Designing a minibinder against a Cof subfamily hydrolase

The target is a Eubacteriales Cof hydrolase, from subfamily IIB of the haloacid dehalogenase superfamily: MKYKLICIDMDGTLLSNAHDVSEENRLALKKATEKGVKIAITTGRLFTSASHYSNIIGVKAPIISSNGAYIREKDREEVIYKSTLSKEQMFKIYEVTKKYGLLTYFNTCDTVISEIKIPETHAYKISNRELPEDVRIKFVEGRDFPEIFEEYEGKILKAIAIENEDKPKLQQAKEEISKYKDLEVVSSWDNNFEVMAAGTSKGKAAERLAEMLGIKREEVICVGDSENDISMIKYAGLGVAMGNAMDIVKEAADYVTDTNVNSGVAKMINKFVLDEQVIDVE

The starting design is a 93-residue minibinder: GLEEIIEIMREFIRDLEEKVKNGEDYRELLEEFVEKLKEELEKARERGEERPAEVLERLIFFSETFMAFGDLSIYEYIYLLKKYLKEVEELAS

Co-folded model of the target and the binder:
């Protein structure tokens, strides 16, 4: 089978634990590109922070950011795809989060928006300072959300609601928002839920990108390590799990490669795309 | 004191890295870490230990906001936590 598109998760997959790209990974990506294979990066990160890593992978690649809500190349202004919350959807979310008194944030591709000041010790602020200034997340603080919904119409990708203490309250709000069929609601931890427009996933984003490129599903490789990667692993003609992936991710995959710290992406590319030193019997 | 915080961080990071390496669910471990830090913060405040209390406050808030924002990976959390551990070790020396 000849593969034409590789969609690669960032954290825990392409990136080492020190947030570097190994020379083996960089070389394999370069060789794949020289053979005409398209590379796409997938991540839960906002586009702006993810774009930093597109600079160090050594090839031009579109970025499927915010878990599929936003697809764009770093050096092009044209947005390939976006899935945004409408003004009506943002008001639905806000009415519920305000009713329950939940701390709420709204994100664009490069901006985190809050009605309150975000402390400098916040994980987002700390993480942001590790980035070069030109790719840092912008913070808009102390603004009323109704005004934001008007100003940022067409740009909001996600809402995030937080409650560290009263977990039943958070769950009640999550259940109330989940009744809206046009919204996708997920939790990564027991202190949050996140809201996006329905139908947002890495798998659907990979499918859309492949269609735009004229590439069949059978010609797509997707590789990842986490639960949010399962959708694209199942979509792909060859679904690949990292050696450090969770068992549920490995079970969904067609092939398990080495760990991120042992350049598992490069090993997968060498085996399935480059055919280097591969014994053709198994 | 700071030495106790350092030991708590080292043990947590070691245990967390092992779970992540093996693809194991680390969520309970992180929740237990935050609870432990809160217990130590109460002790530090009762003793009037300002620097340990500041370190603990920062660790707790950093960890809780990591948990609240699903866009940050566990790998980034570990990376940043290790950097902060080094800073705390320098304060203690």
């Amino acid at each position: 089978m000849k593969y034409k598109l590789i969609c690669i998760d960032m954290d825990g997959t392409l990136l080492s634990n020190a947030h570097d790209v190994s020379e083996e990974n960089r070389l394999a990506l370069k060789k794949a590109t020289e053979k005409g294979v398209k590379i796409a990066i997938t991540t839960g990160r906002l586009f702006t922070s993810a774009s930093h890593y597109s600079n160090i992978i050594g090839v031009k690649a579109p970025i499927i950011s915010s878990n599929g809500a936003y697809i764009r190349e770093k050096d092009r202004e044209e947005v390939i795809y976006k899935s945004t919350l409408s003004k009506e959807q943002m008001f639905k979310i806000y009415e519920v989060t305000k009713k329950y008194g939940l701390l709420t944030y709204f994100n664009t591709c490069d901006t985190v928006i809050s009605e309150i000041k975000i402390p400098e010790t916040h994980a987002y602020k700390i993480s942001n300072r590790e980035l070069p200034e030109d790719v840092r997340i912008k913070f808009v603080e102390g603004r009323d959300f109704p005004e934001i919904f008007e100003e940022y119409e067409g740009k909001i990708l996600k809402a995030i609601a937080i409650e560290n203490e009263d977990k039943p309250k958070l769950q009640q709000a999550k259940e109330e928002i989940s009744k809206y069929k046009d919204l996708e609601v997920v939790s990564s931890w027991d202190n949050n839920f996140e809201v996006m427009a329905a139908g947002t996933s890495k798998g659907k984003a990979a499918e859309r990108l492949a269609e735009m490129l004229g590439i069949k599903r059978e010609e797509v490789i997707c590789v990842g390590d986490s639960e949010n990667d399962i959708s694209m692993i199942k979509y792909a003609g060859l679904g690949v799990a990292m050696g450090n992936a969770m068992d549920i991710v490995k079970e969904a995959a067609d092939y398990v490669t080495d760990t991120n710290v042992n350049s598992g992406v490069a090993k997968m590319i060498n085996k399935f795309v480059l055919d280097e030193q591969v014994i053709d019997v198994e | 004191g700071l030495e106790e915080i350092i030991e708590i961080m080292r043990e947590f990071i070691r245990d967390l890295e092992e779970k992540v390496k093996n693809g194991e669910d680390y969520r309970e471990l992180l929740e237990e870490f935050v609870e432990k830090l809160k217990e130590e913060l109460e002790k530090a405040r009762e003793r009037g230990e300002e620097r340990p209390a500041e370190v603990l406050e920062r660790l707790i808030f950093f960890s809780e906001t990591f948990m609240a924002f699903g866009d940050l990976s566990i790998y980034e959390y570990i990376y940043l936590l290790k950097k902060y551990l080094k800073e705390v070790e320098e304060l203690a020396s």

The site consists mostly of target loops. Binder helix 2 rests on target Trp189, helix 3 runs along target Thr121 to Ala123, and helix 4 reaches target Arg45 and Glu130. The loop between helices 3 and 4 places binder Phe69 in a largely hydrophobic pocket formed by target Tyr105, His122, Tyr124, Ile160 and Ile162. Every structure, and every gain, loss or lack of change, is computed rather than measured.

What happens when Val20Tyr in helix 1 is combined with Phe69Lys and Asp71Pro in the loop?

Result: Predicted binding is far weaker. The mutant cannot be placed reliably on the target, so its contacts are unknown. Lysine may bring a charge into the hydrophobic pocket, and proline may distort the loop, but no single swap can be blamed.

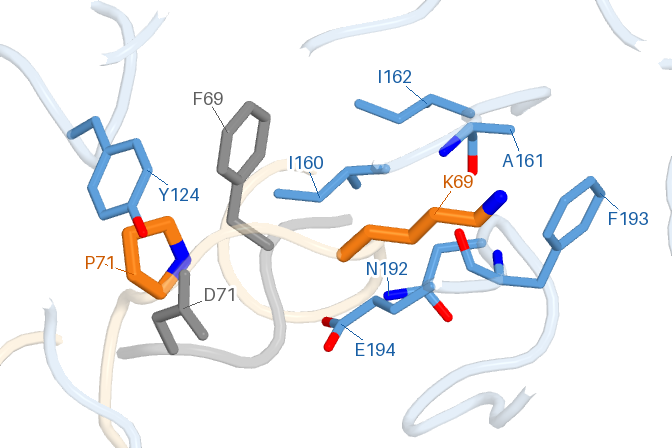
Phe69Lys and Asp71Pro overlaid on the earlier pose near target Tyr124 and Ile160, with old side chains gray, new ones orange and target residues blue. Each close-up shows one of several predicted models, with close polar atoms joined by dashes; the text goes by what most predictions agree on, which may be fewer bonds.

What does Asp71Gly do alone?

Result: The swap is predicted to be neutral. The binder gives up a salt bridge to target Lys158 and a hydrogen bond to target Tyr124, but also sheds a negative charge near target Glu194. These effects may cancel. The starting design remains the best design so far.

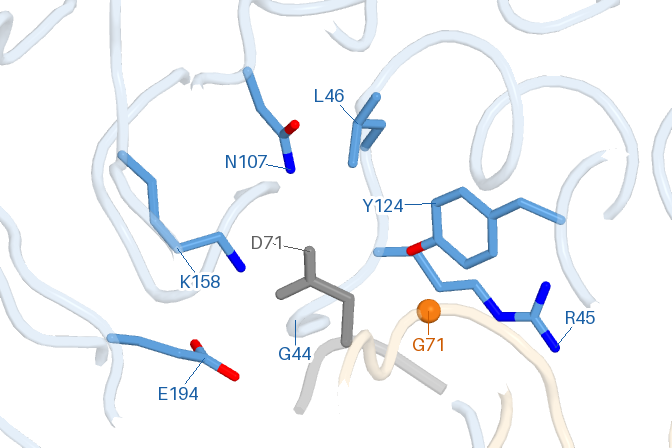
Asp71Gly near target Tyr124, Lys158 and Glu194.

How does Ile13Leu in helix 1 fare?

Result: Predicted binding is about the same. Neither side chain makes lasting contact with the target, and the swap is not kept.

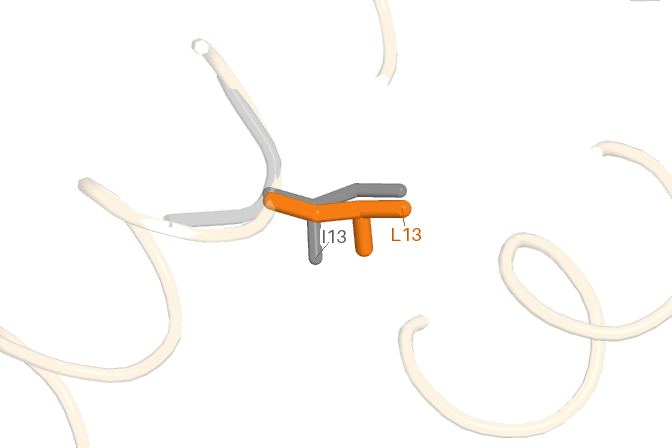
Ile13Leu, with no target residue close enough to show.

What follows from Met67Ile in helix 3, Phe69Trp in the loop and Tyr75Val in helix 4?

Result: This mutant is a poorer predicted binder. Ile67 still lies against target Trp189, and Trp69 keeps the pocket contacts while adding target Val112. Val75, however, lacks the tyrosine's hydrogen bonds to target Asp225 and Asn244, and the loop loses those to target Tyr124 and Glu194. Lost polar contacts or extra bulk in the pocket could be responsible.

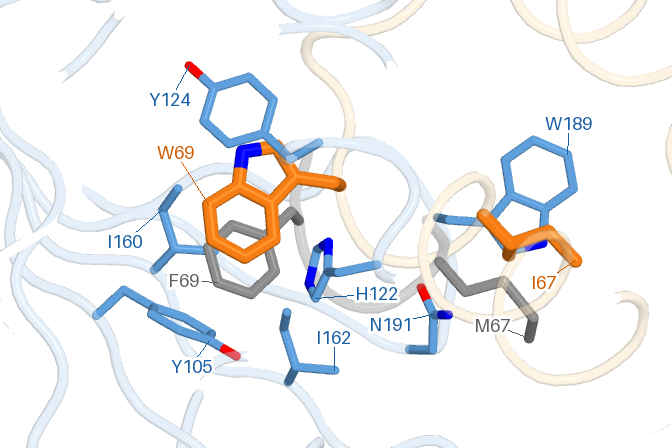
Phe69Trp and Met67Ile with target Tyr105, Tyr124 and Trp189.

What is the effect of Phe69Leu?

Result: Expected affinity hardly changes, and Phe69 stays. The smaller leucine touches target Tyr105, His122 and Tyr124 but no longer reaches the two isoleucines. The pocket apparently does not require an aromatic ring.

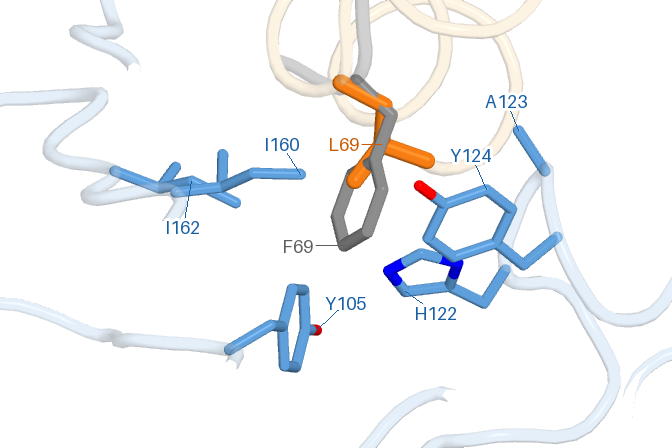
Phe69Leu among target Tyr105, His122, Tyr124, Ile160 and Ile162.

How do Arg58Gly in helix 3 and the loop swaps Gly70Glu and Asp71Gly act together?

Result: They are predicted to boost binding. Glu70 reaches target Gly44 and Ser188 and hydrogen-bonds to target Asn228, despite lying near the acidic target Glu194. The Gly71 backbone bonds to target Arg45, while position 58 largely lets go of target Thr121. Since Asp71Gly alone is neutral, one reading is that it helps the loop accommodate Glu70, although no mutant isolates that swap. All three are carried forward in the best design so far.

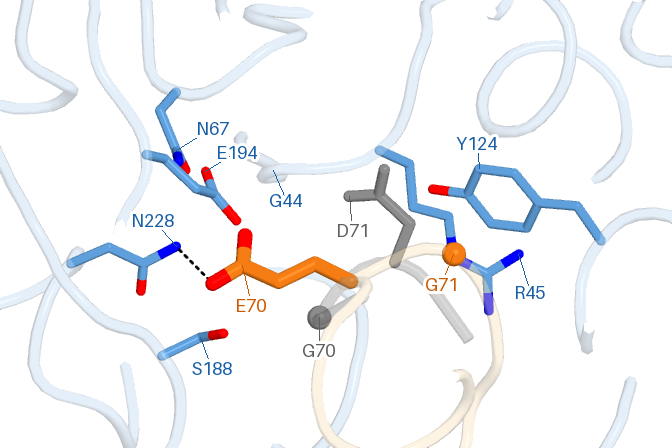
Gly70Glu and Asp71Gly near target Gly44, Arg45 and Asn228, with the old binder overlaid on the new pose.

What does Met67Asp in helix 3 do to this design?

Result: It is predicted to be strongly deleterious. Aspartate still touches target Trp189, but its backbone hydrogen bond shifts from that residue to target Ser188. Binder Arg27 and Leu30 also lose contacts with this target loop. A carboxylate is costly to strip of water, and probably suits the tryptophan ring much less than methionine does.

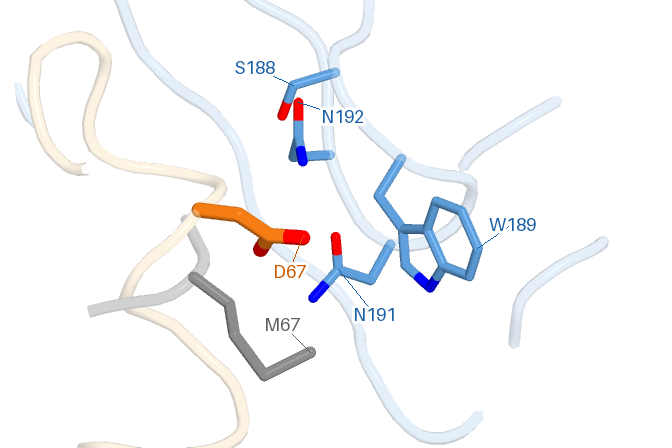
Met67Asp beside target Ser188 and Trp189.

What about Arg27Ile and Lys38Met in helix 2, with Tyr75Lys in helix 4?

Result: The set is expected to reduce affinity sharply. Position 27 loses its hydrogen bond to the backbone of target Ser188, and position 38 its salt bridge to target Glu165. Lys75 pairs with target Asp20 but abandons the tyrosine's contacts with target Ser16 to Ala18 and Asn260. Any of these losses may contribute.

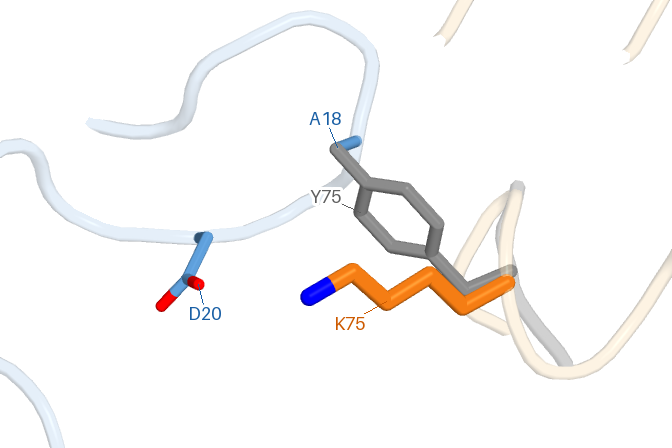
Tyr75Lys near target Ala18 and Asp20, with the old binder overlaid on the new pose.

How does the design respond to Phe66Leu in helix 3?

Result: Predicted binding stays level, and the swap is set aside. Leucine settles against target Ala123, which phenylalanine only grazes. Binder Arg27 and Leu30 lose the same contacts as with Met67Asp, suggesting that those losses alone do not explain that mutant's large drop.

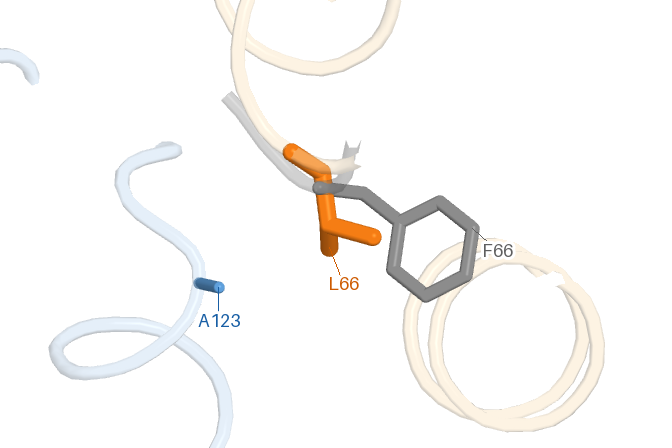
Phe66Leu beside target Ala123.

What comes of Phe69Met in the loop?

Result: Predicted binding is stronger. Methionine touches the same pocket residues as phenylalanine, including target Ile160 and Ile162, which leucine misses. The backbone of binder Glu70 also gains a hydrogen bond to target Tyr124. A long, flexible side chain may fill the pocket while letting the loop settle. Met69 joins the best design so far.

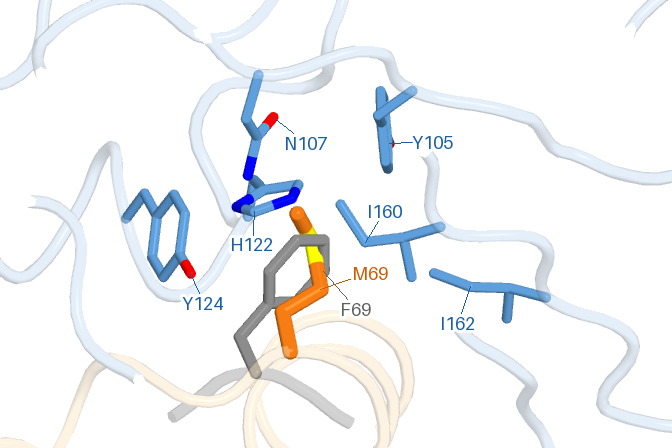
Phe69Met among target Tyr105, His122, Tyr124, Ile160 and Ile162.

What do Phe62Tyr and Ala68Thr in helix 3 do alongside Lys83Asn in helix 4?

Result: They are predicted to diminish binding greatly. No dependable complex emerges, so only the old contacts offer clues. Phe62 lies against target Ala123 and Ile126, Ala68 against target Ile162, and Lys83 pairs with target Glu130. Crowding by larger, more polar side chains is plausible, as is loss of the salt bridge.

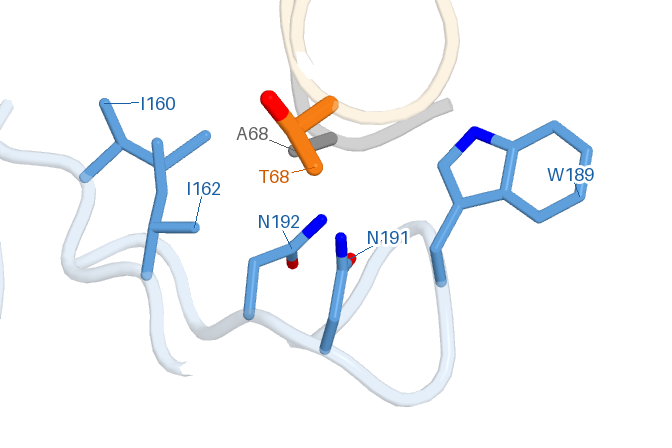
Ala68Thr near target Ile162 and Asn192.

How does Arg27Leu in helix 2 fare with Glu76His and Leu80Gly in helix 4?

Result: The mutant is a far poorer predicted binder. Its position on the target is uncertain. Before the swaps, Arg27 bonds to target Ser188, Glu76 to target Arg45 and Tyr53, and Leu80 covers target Ile126, Ser127 and Glu130. The replacements probably cannot maintain these interactions, though their separate effects are unknown.

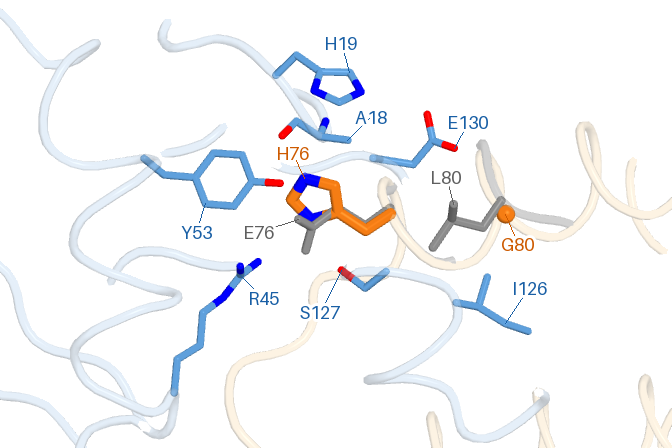
Glu76His and Leu80Gly overlaid on the earlier pose near target Arg45, Tyr53 and Ile126.

What happens with Phe61Val in helix 3?

Result: It is predicted to be neutral and is not kept. Valine retains contact with target Pro119 and Thr121 but not target His122, so the ring's extra reach seems dispensable.

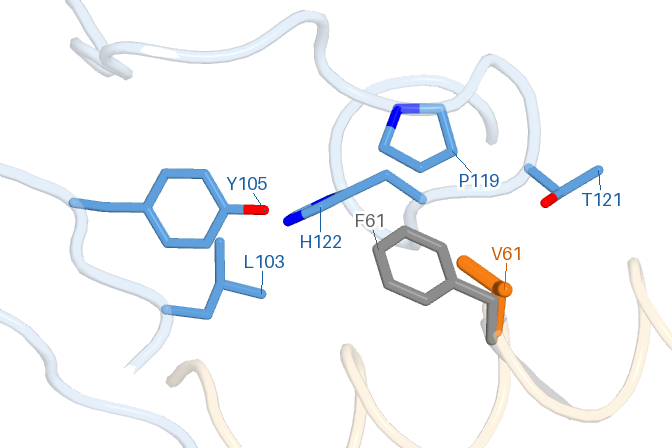
Phe61Val near target Pro119, Thr121 and His122.

What does the charge reversal Glu31Lys in helix 2 do?

Result: Expected affinity is essentially unchanged, and Glu31 stays. Lysine replaces a like-charge approach to target Asp190 with a salt bridge, but no longer rests on target Trp189. The trade may be even, or water may screen the charges.

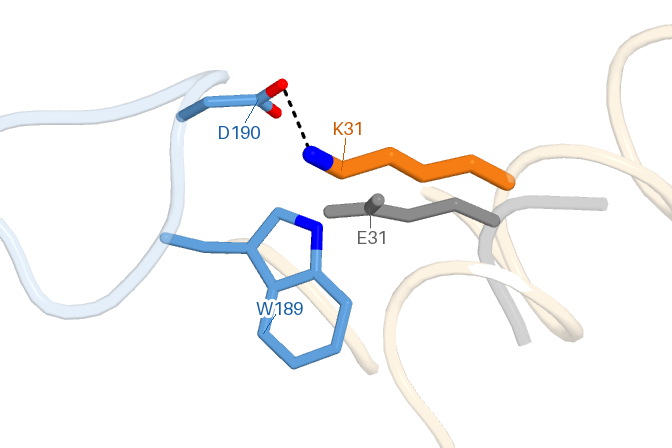
Glu31Lys beside target Trp189 and Asp190.

What if Glu31Lys and Phe61Val are combined with Asp25Pro, in the loop before helix 2?

Result: Predicted binding is again about the same, and none is adopted. Position 25 makes no persistent target contact before or after, Lys31 pairs with target Asp190, and Val61 touches only target Pro119.

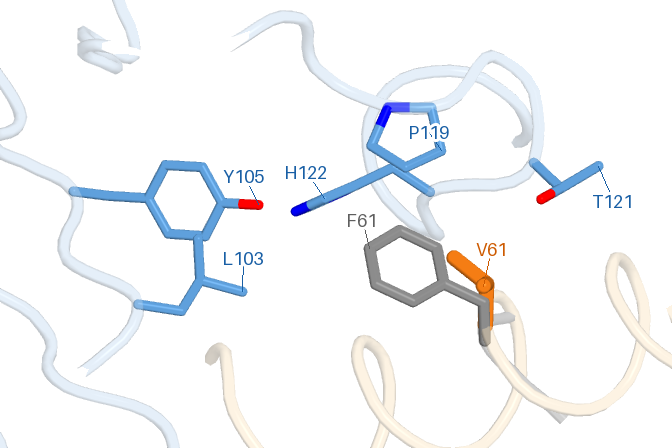
Phe61Val in the combined mutant, near target Pro119, Thr121 and His122.

The best design overall, a better predicted binder than the start, carries Arg58Gly, Phe69Met, Gly70Glu and Asp71Gly: GLEEIIEIMREFIRDLEEKVKNGEDYRELLEEFVEKLKEELEKARERGEERPAEVLEGLIFFSETFMAMEGLSIYEYIYLLKKYLKEVEELAS

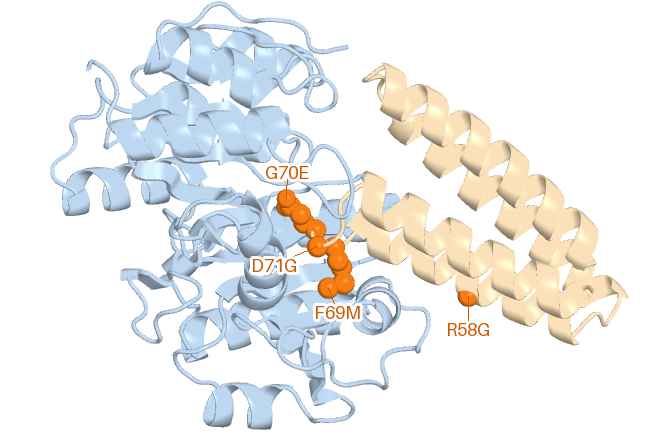
The final complex, with the target pale blue, the binder pale orange and side chains that differ from the start as orange spheres.

The predictions favor a binder loop with a flexible hydrophobic side chain at 69, methionine being the best tried. They also favor Glu70 reaching target Asn228 and Gly71 presenting its backbone to target Arg45, a pair tested only together with Gly58. Position 67 appears to need a nonpolar side chain against target Trp189.

Evidence from combined swaps, which is less certain, supports keeping binder Arg27, Lys38, Tyr75, Glu76 and Lys83 for hydrogen bonds and salt bridges, Phe62 and Leu80 for hydrophobic contact, and a small Ala68. Binder positions 13, 25, 31, 61 and 66 tolerate the swaps tried. The predictions argue against aspartate at 67 and, more tentatively, against charge or extra bulk at 69, proline at 71, and stripping helix 4 of its contacts.